The target was an LXG domain-containing protein from Carnobacterium; the sequence used may represent a single domain.

Target sequence: MKNNINYYIQAVNTAITDTEDNGELLNEHFEVLRTALDNDKISEISIEQLTTIKEKFAAGTEKYRGINTTLNGLKPPIKVLGVHKQLLKAYQDFVEGCQAMTDSIDATKQSVDVEAFERSEKLQDESSDAMMKNIQRITKILF

Its site was an almost entirely helical surface, with hydrophobic side chains flanked by acidic ones. The binder was an 89-residue minibinder that engaged it mainly through helix 2.

Starting binder sequence: NEFEELAREIKEELEELEELEKKYKGRVSNPRFALLRLRFQFPILLYRAKNGDDDEEKLIEALKEIKKRLDKMIAKIKKKIEELEEEED

A model of the two together, with the target as the first chain:
């Protein structure tokens, strides 16, 4: 009977699916900012639209934080304890990157702290790469 | 058989999607979490098929859903790449 592994795999799959779904909801807002940053046109985004974007990012970050909490509560099979811990670290770094990106937006001044925004992008990119590596290691060890 | 053909096609398309993501990182929509999901789900389906854990029809349907999603993502990224190349002209 393999209930522990099946339960763990199902929980990780749910977390990954929820992560993807949340990212999809945020992507359109990210593209508005990314395009405006690329063209030096942040000041042309209305205060109302920037406020909405920041609120969506903040809500999305809290969803990621909830997923991170769920992952921290899992009891992984002994064979993947170390890799699961590395996945948790990567996920925490990803959440921190999302928070930093949210914090880089000052909607009332129609501005973005570009250096903070770009550092947050890099952290998100590197941490999601680390998530991918550890997910693949988990499946390789268990299957 | 149909399962083996789908599994082979999915493996090839995952490799293609990963190469596109790496080459155009930051220039096209980011499929990173979709890749994460598929890289987790696909090996599990192959393992279940190998061990006879589910019936073949359910496994084929799961592979068809993965294939459909991959085809859609690859097509979307290739369209974005064509748009970027036209702008450089």
């Amino acid at each position: 009977m393999k209930n522990n592994i099946n339960y763990y795999i199902q929980a990780v799959n749910t977390a990954i699916t929820d992560t993807e779904d949340n990212g999809e909801l945020l992507n359109e807002h990210f593209e508005v900012l990314r395009t405006a940053l690329d063209n030096d046109k942040i000041s042309e985004i209305s205060i109302e639209q920037l406020t909405t974007i920041k609120e969506k990012f903040a809500a999305g970050t809290e969803k990621y934080r909830g997923i991170n909490t769920t992952l921290n509560g899992l009891k992984p099979p002994i064979k993947v304890l170390g890799v699961h811990k590395q996945l948790l670290k990567a996920y925490q770094d990803f959440v921190e990157g999302c928070q930093a990106m949210t914090d880089s937006i000052d909607a009332t001044k129609q501005s973005v702290d570009v250096e903070a925004f770009e550092r947050s992008e890099k952290l998100q990119d590197e941490s999601s790469d680390a998530m991918m590596k550890n997910i693949q290691r988990i499946t390789k060890i268990l299957f | 058989n149909e399962f083996e053909e789908l599994a082979r096609e999915i493996k090839e398309e995952l490799e293609e999607l990963e190469e596109l993501e790496k080459k155009y990182k930051g220039r096209v929509s980011n499929p990173r979490f979709a890749l994460l999901r598929l890289r987790f789900q696909f090996p599990i389906l192959l393992y279940r098929a190998k061990n006879g854990d589910d019936d073949e029809e359910k496994l084929i349907e799961a592979l068809k859903e993965i294939k459909k999603r991959l085809d859609k993502m690859i097509a979307k990224i290739k369209k974005k790449i064509e748009e970027l190349e036209e702008e450089e002209d």

All structures and binding outcomes here were computed by a model, and none was measured experimentally. Each candidate was made from, and compared with, the best design up to that point, termed the reference.

## Candidate 1

F33L was expected to enhance affinity and was carried forward. In binder helix 2, phenylalanine had lain against target T19, E20, F94, S128 and M131. Leucine kept T19, E20 and F94, while binder L36 reached target M131 and binder R37 reached target T17. The smaller hydrophobic side chain may have let the helix settle closer.

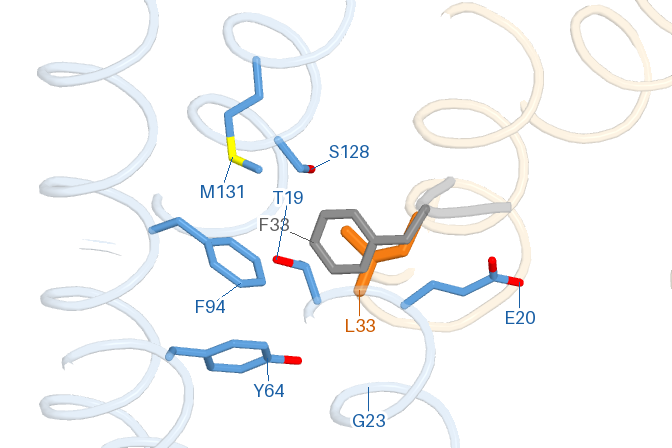
F33L near target T19, E20, F94 and M131, with the old side chain gray, the new one orange and target residues blue. The close-ups each come from a single predicted structure, whose polar contacts are dashed; some don't hold up in repeat predictions, and the text doesn't count them.

## Candidate 2

R27G/D53R/R69W was predicted to impair binding and was dropped. Binder positions 27 (helix 2) and 53 (a loop) made at most glancing contact before or after. In helix 3, tryptophan replaced the R69 salt bridge to target E20 with packing alone. Losing that charge may have outweighed new polar contacts elsewhere, although no swap was isolated.

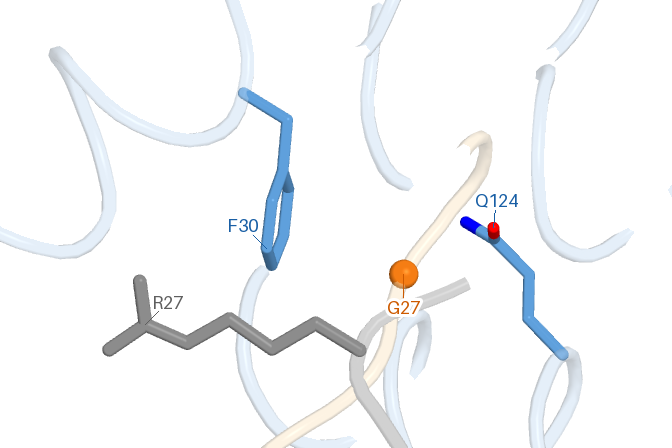
R27G near target F30 and Q124, with the old binder overlaid on the new pose.

## Candidate 3

With N30Y, the design was less likely to bind, by the model. Neither side chain at this helix 2 position held a steady contact. Nearby, binder R32 exchanged hydrogen bonds to target S128 and the D125 backbone for packing against D125 and a salt bridge to D129, suggesting an indirect cost.

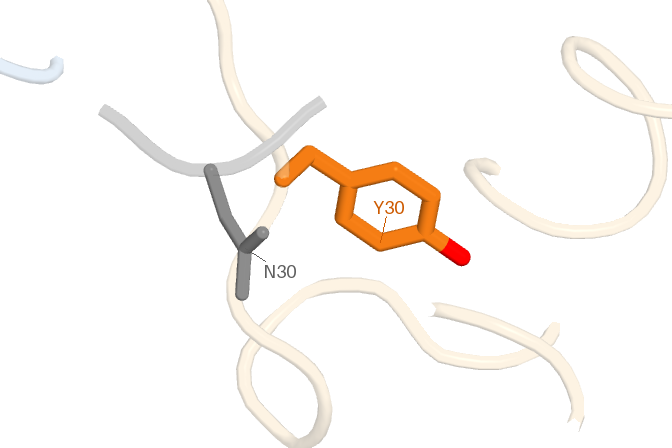
N30Y, with the old binder overlaid on the new pose and no target residue near enough to draw.

## Candidate 4

R39K/Y47F was predicted to be tolerated without gain, so the reference stood. Both conservative helix 2 swaps preserved their packing, position 39 against target M132 and Q136, and position 47 against target F143. The tyrosine hydroxyl appeared dispensable.

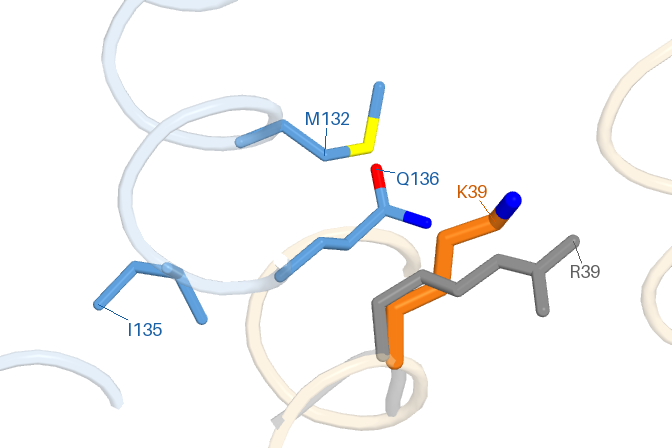
R39K beside target M132, I135 and Q136.

## Candidate 5

P43A was predicted to be advantageous and entered the reference. Proline had contacted target T139, whereas alanine reached F143 as well. Binder R37 also gained a salt bridge to target D21. Proline lacks a backbone amide hydrogen, so replacing it may have regularized helix 2.

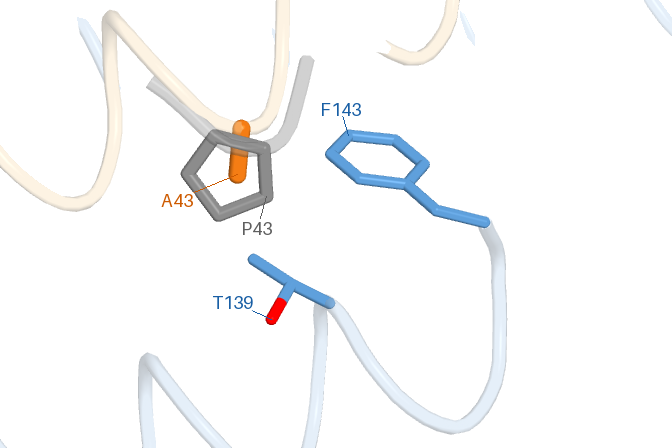
P43A beside target T139 and F143.

## Candidate 6

N30Y/F40Y was expected to reduce affinity. Binder Y30 again found no steady partner. Further along helix 2, Y40 hydrogen-bonded to the backbone of target I9 and gained I16 and F143, but lost T139. The salt bridge from binder K25 to target D125 also disappeared. The cost could not be assigned to either swap alone.

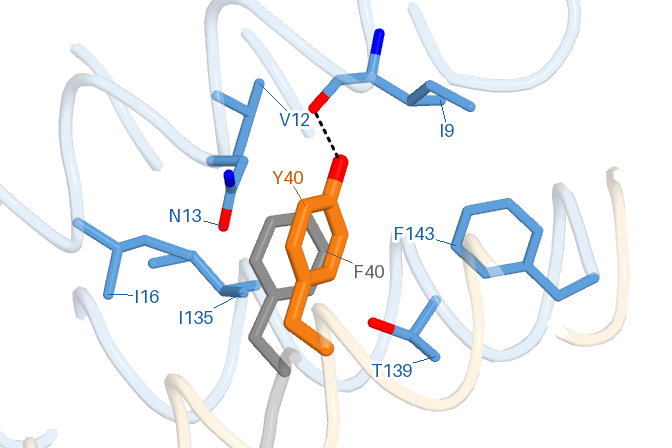
F40Y among target I9, V12, N13, I16 and I135.

## Candidate 7

N30Y/P31Y/R32K was predicted to improve binding, and all three swaps were retained. Binder N30 had only grazed target D125, but Y30 hydrogen-bonded to target E20 and lay along G23, E24 and N27. Binder K32 lost arginine's hydrogen bond to target S128 but paired with both D125 and D129. Position 31 made no steady contact, though removing its proline may have helped the helix. Given the earlier N30Y results, the tyrosine's fit apparently depended on its neighbors.

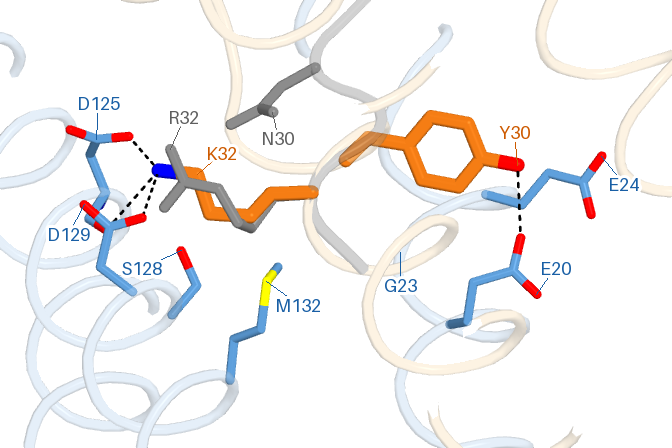
R32K and N30Y with target E20, E24, D125 and D129.

## Candidate 8

F40Y/A43P/N51H made binding less likely, by the model. Binder Y40 again bonded to the target I9 backbone, and H51, in helix 2, had no steady partner. Restoring P43 gave up target F143, while binder I44 lost target I9 and N13. This was consistent with a proline penalty but did not isolate it.

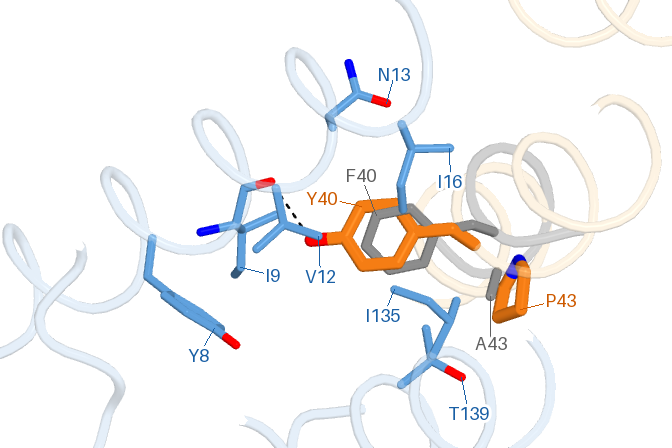
F40Y and A43P with target I9, N13, I135 and T139.

## Candidate 9

S29V left predicted affinity about the same and was not kept. Valine firmed up a marginal helix 2 contact with target F94, but the added hydrophobic packing brought no evident benefit.

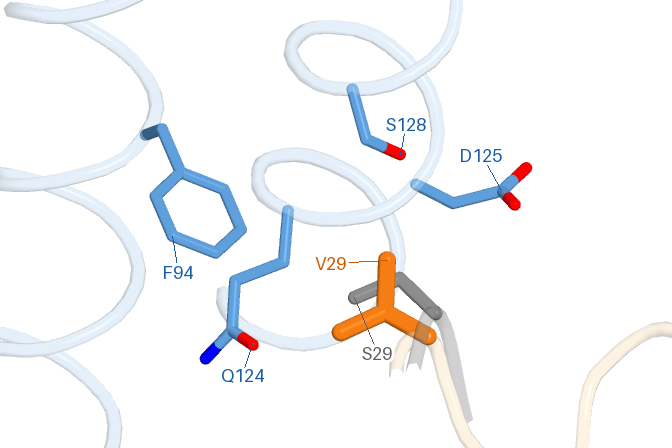
S29V near target F94, Q124, D125 and S128.

## Candidate 10

G26P was predicted to be neutral, leaving the reference unchanged. At the start of binder helix 2, glycine had brushed target E121, and proline made similarly faint contact with target F30 and R34.

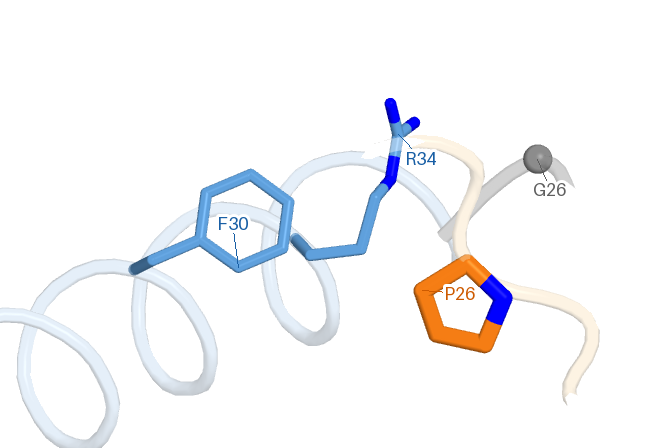
G26P near target F30 and R34.

## Candidate 11

A34V was tolerated in the model but gave no advantage and was set aside. Both side chains rested against target E20 from helix 2. Elsewhere, binder R39 lost target Q136, and binder K76 lost its salt bridge to target E24.

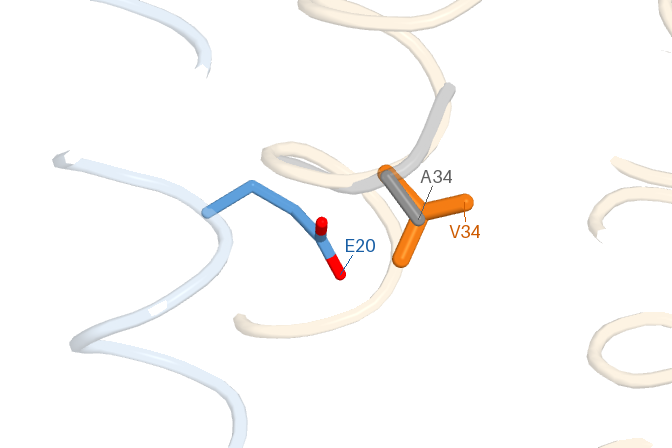
A34V beside target E20.

## Candidate 12

F40Y alone was about as likely to bind as the reference, by the model, and was not adopted. Tyrosine traded packing against target I9 for a hydrogen bond to its backbone, gained I16 and kept the other contacts. The pocket seemed to accept either aromatic ring.

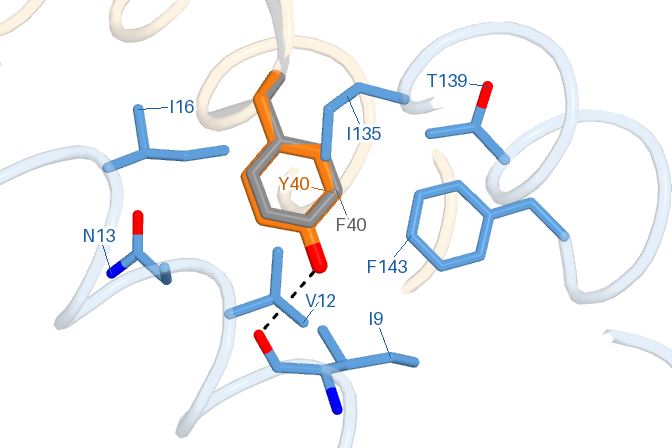
F40Y among target I9, V12, I16, I135 and T139.

## Candidate 13

A34R was predicted to be damaging. Arginine added salt bridges to target E20 and E24, but binder K76 lost its own to E24, and binder Y24 lost a hydrogen bond to target E31. The new charge may have competed for acidic groups that already had partners.

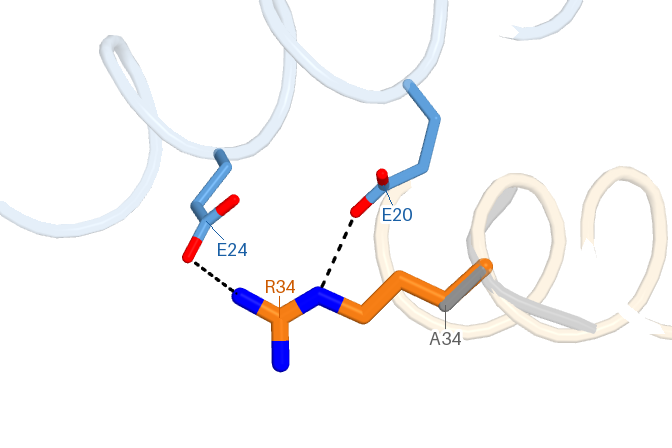
A34R beside target E20 and E24.

## Candidate 14

G26P/A34V was expected to enhance affinity and became the reference, although each swap had been neutral alone. Binder P26 now packed against target E121, V34 stayed on target E20, and binder loop residue K25 formed salt bridges to target D125 and D129. Proline is readily accommodated at a helix start, and together the swaps may have positioned the preceding loop.

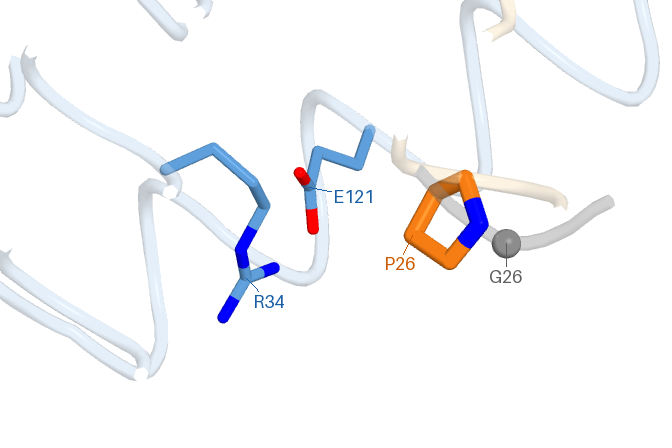
G26P near target R34 and E121.

## Candidate 15

L35F was predicted to impair binding severely. Both side chains contacted target M132 from helix 2, but binder K25 lost its salt bridges to target D125 and D129. The bulkier ring may have disturbed the nearby loop; the local contact alone did not explain the drop.

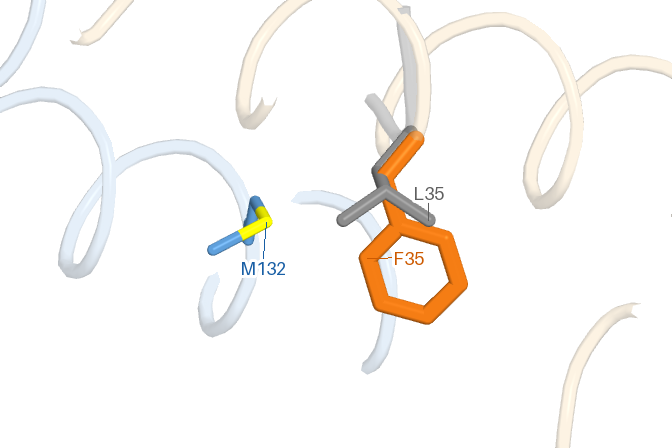
L35F beside target M132.

## Candidate 16

K32N/Q41P/R69N was expected to reduce affinity greatly. The asparagines removed salt bridges from position 32 to target D125 and D129, and from position 69 to target E20 and E24. Q41P removed hydrogen bonds to target N13 and T17 and placed proline inside helix 2. Any of these could have contributed.

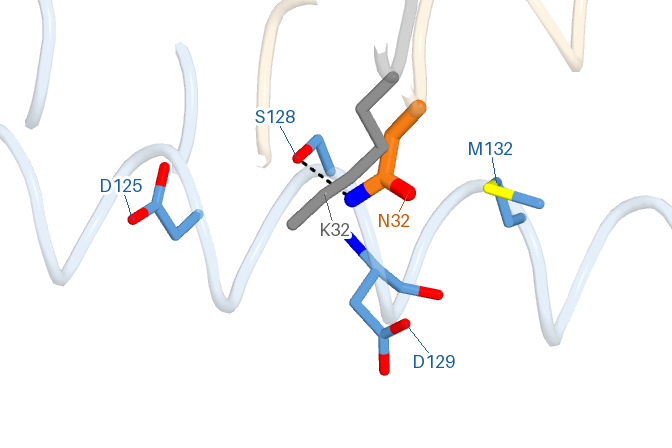
K32N with target D125, S128, D129 and M132.

## Candidate 17

F40R was far less likely to bind, by the model. Phenylalanine had nestled among target I9, V12, N13, I16, I135 and T139, whereas arginine retained only I135. The pose shifted, and binder Y30 lost its hydrogen bond to target E20. This largely nonpolar pocket probably could not accommodate a charge.

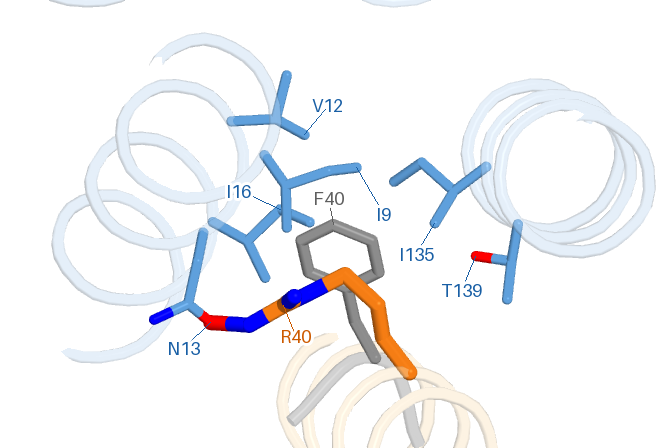
F40R with target I9, V12, I16, I135 and T139.

## Candidate 18

A43S was predicted to make little difference, and alanine was kept. Serine preserved the contacts with target T139 and F143, suggesting that either small side chain fitted.

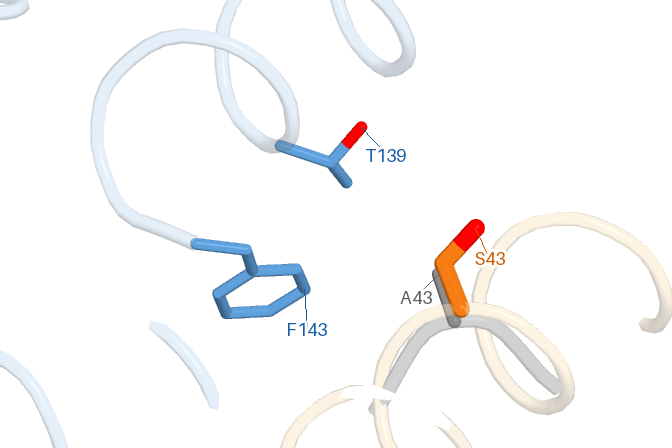
A43S beside target T139 and F143.

## Candidate 19

Y30E/Y47R/R69M was predicted to be highly damaging. The model could not place the binder reliably, so its new contacts were unknown. Relative to the reference, the swaps put an acid near target E20 and E24, removed an arginine that had paired with them, and replaced the aromatic partner of target F143. Each was a plausible liability.

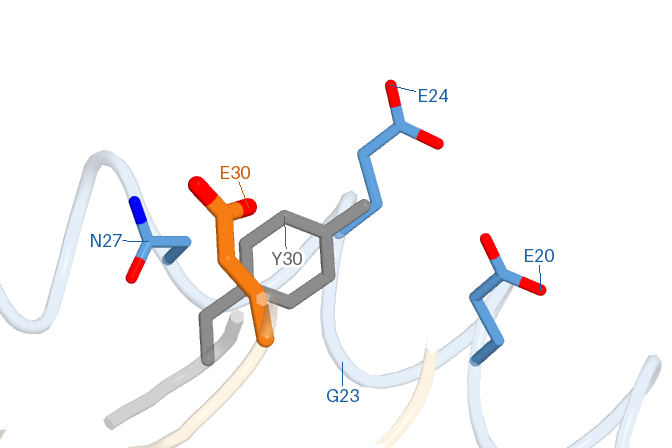
Y30E with target E20, G23, E24 and N27.

## Final design

The best design was candidate 14, carrying G26P/N30Y/P31Y/R32K/F33L/A34V/P43A. By the model, it was far more likely to bind than the starting design.

Final binder sequence: NEFEELAREIKEELEELEELEKKYKPRVSYYKLVLLRLRFQFAILLYRAKNGDDDEEKLIEALKEIKKRLDKMIAKIKKKIEELEEEED

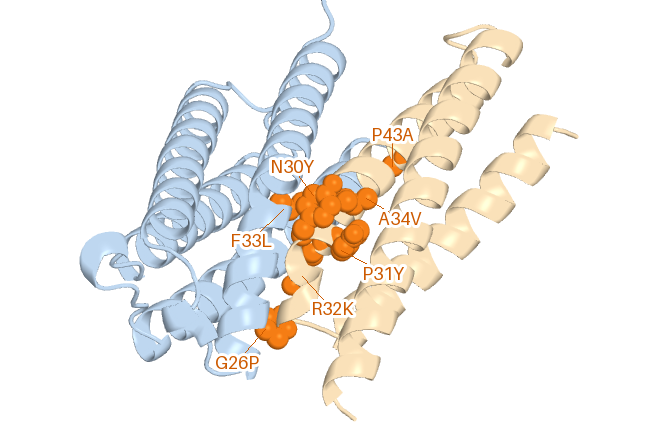
The final complex, with the target pale blue, the binder pale orange and side chains that differ from the start as orange spheres.

The predictions favored a hydrophobic face on binder helix 2: an aromatic ring at 40, leucine over phenylalanine at 33 and 35, and a small residue at 43. Binder L36, I44 and Y47 extended this face, while R37 and Q41 supplied polar contacts, although none of these was changed alone.

Around that core, they favored basic binder residues at 25 and 32 facing target D125 and D129, and at 69 and 76 facing the target E20 and E24 patch. Binder Y30 was favored only alongside Y31 and K32, and P26 only with V34. They disfavored arginine at 34 or 40, proline in the interior of helix 2, and combinations that stripped away the flanking salt bridges.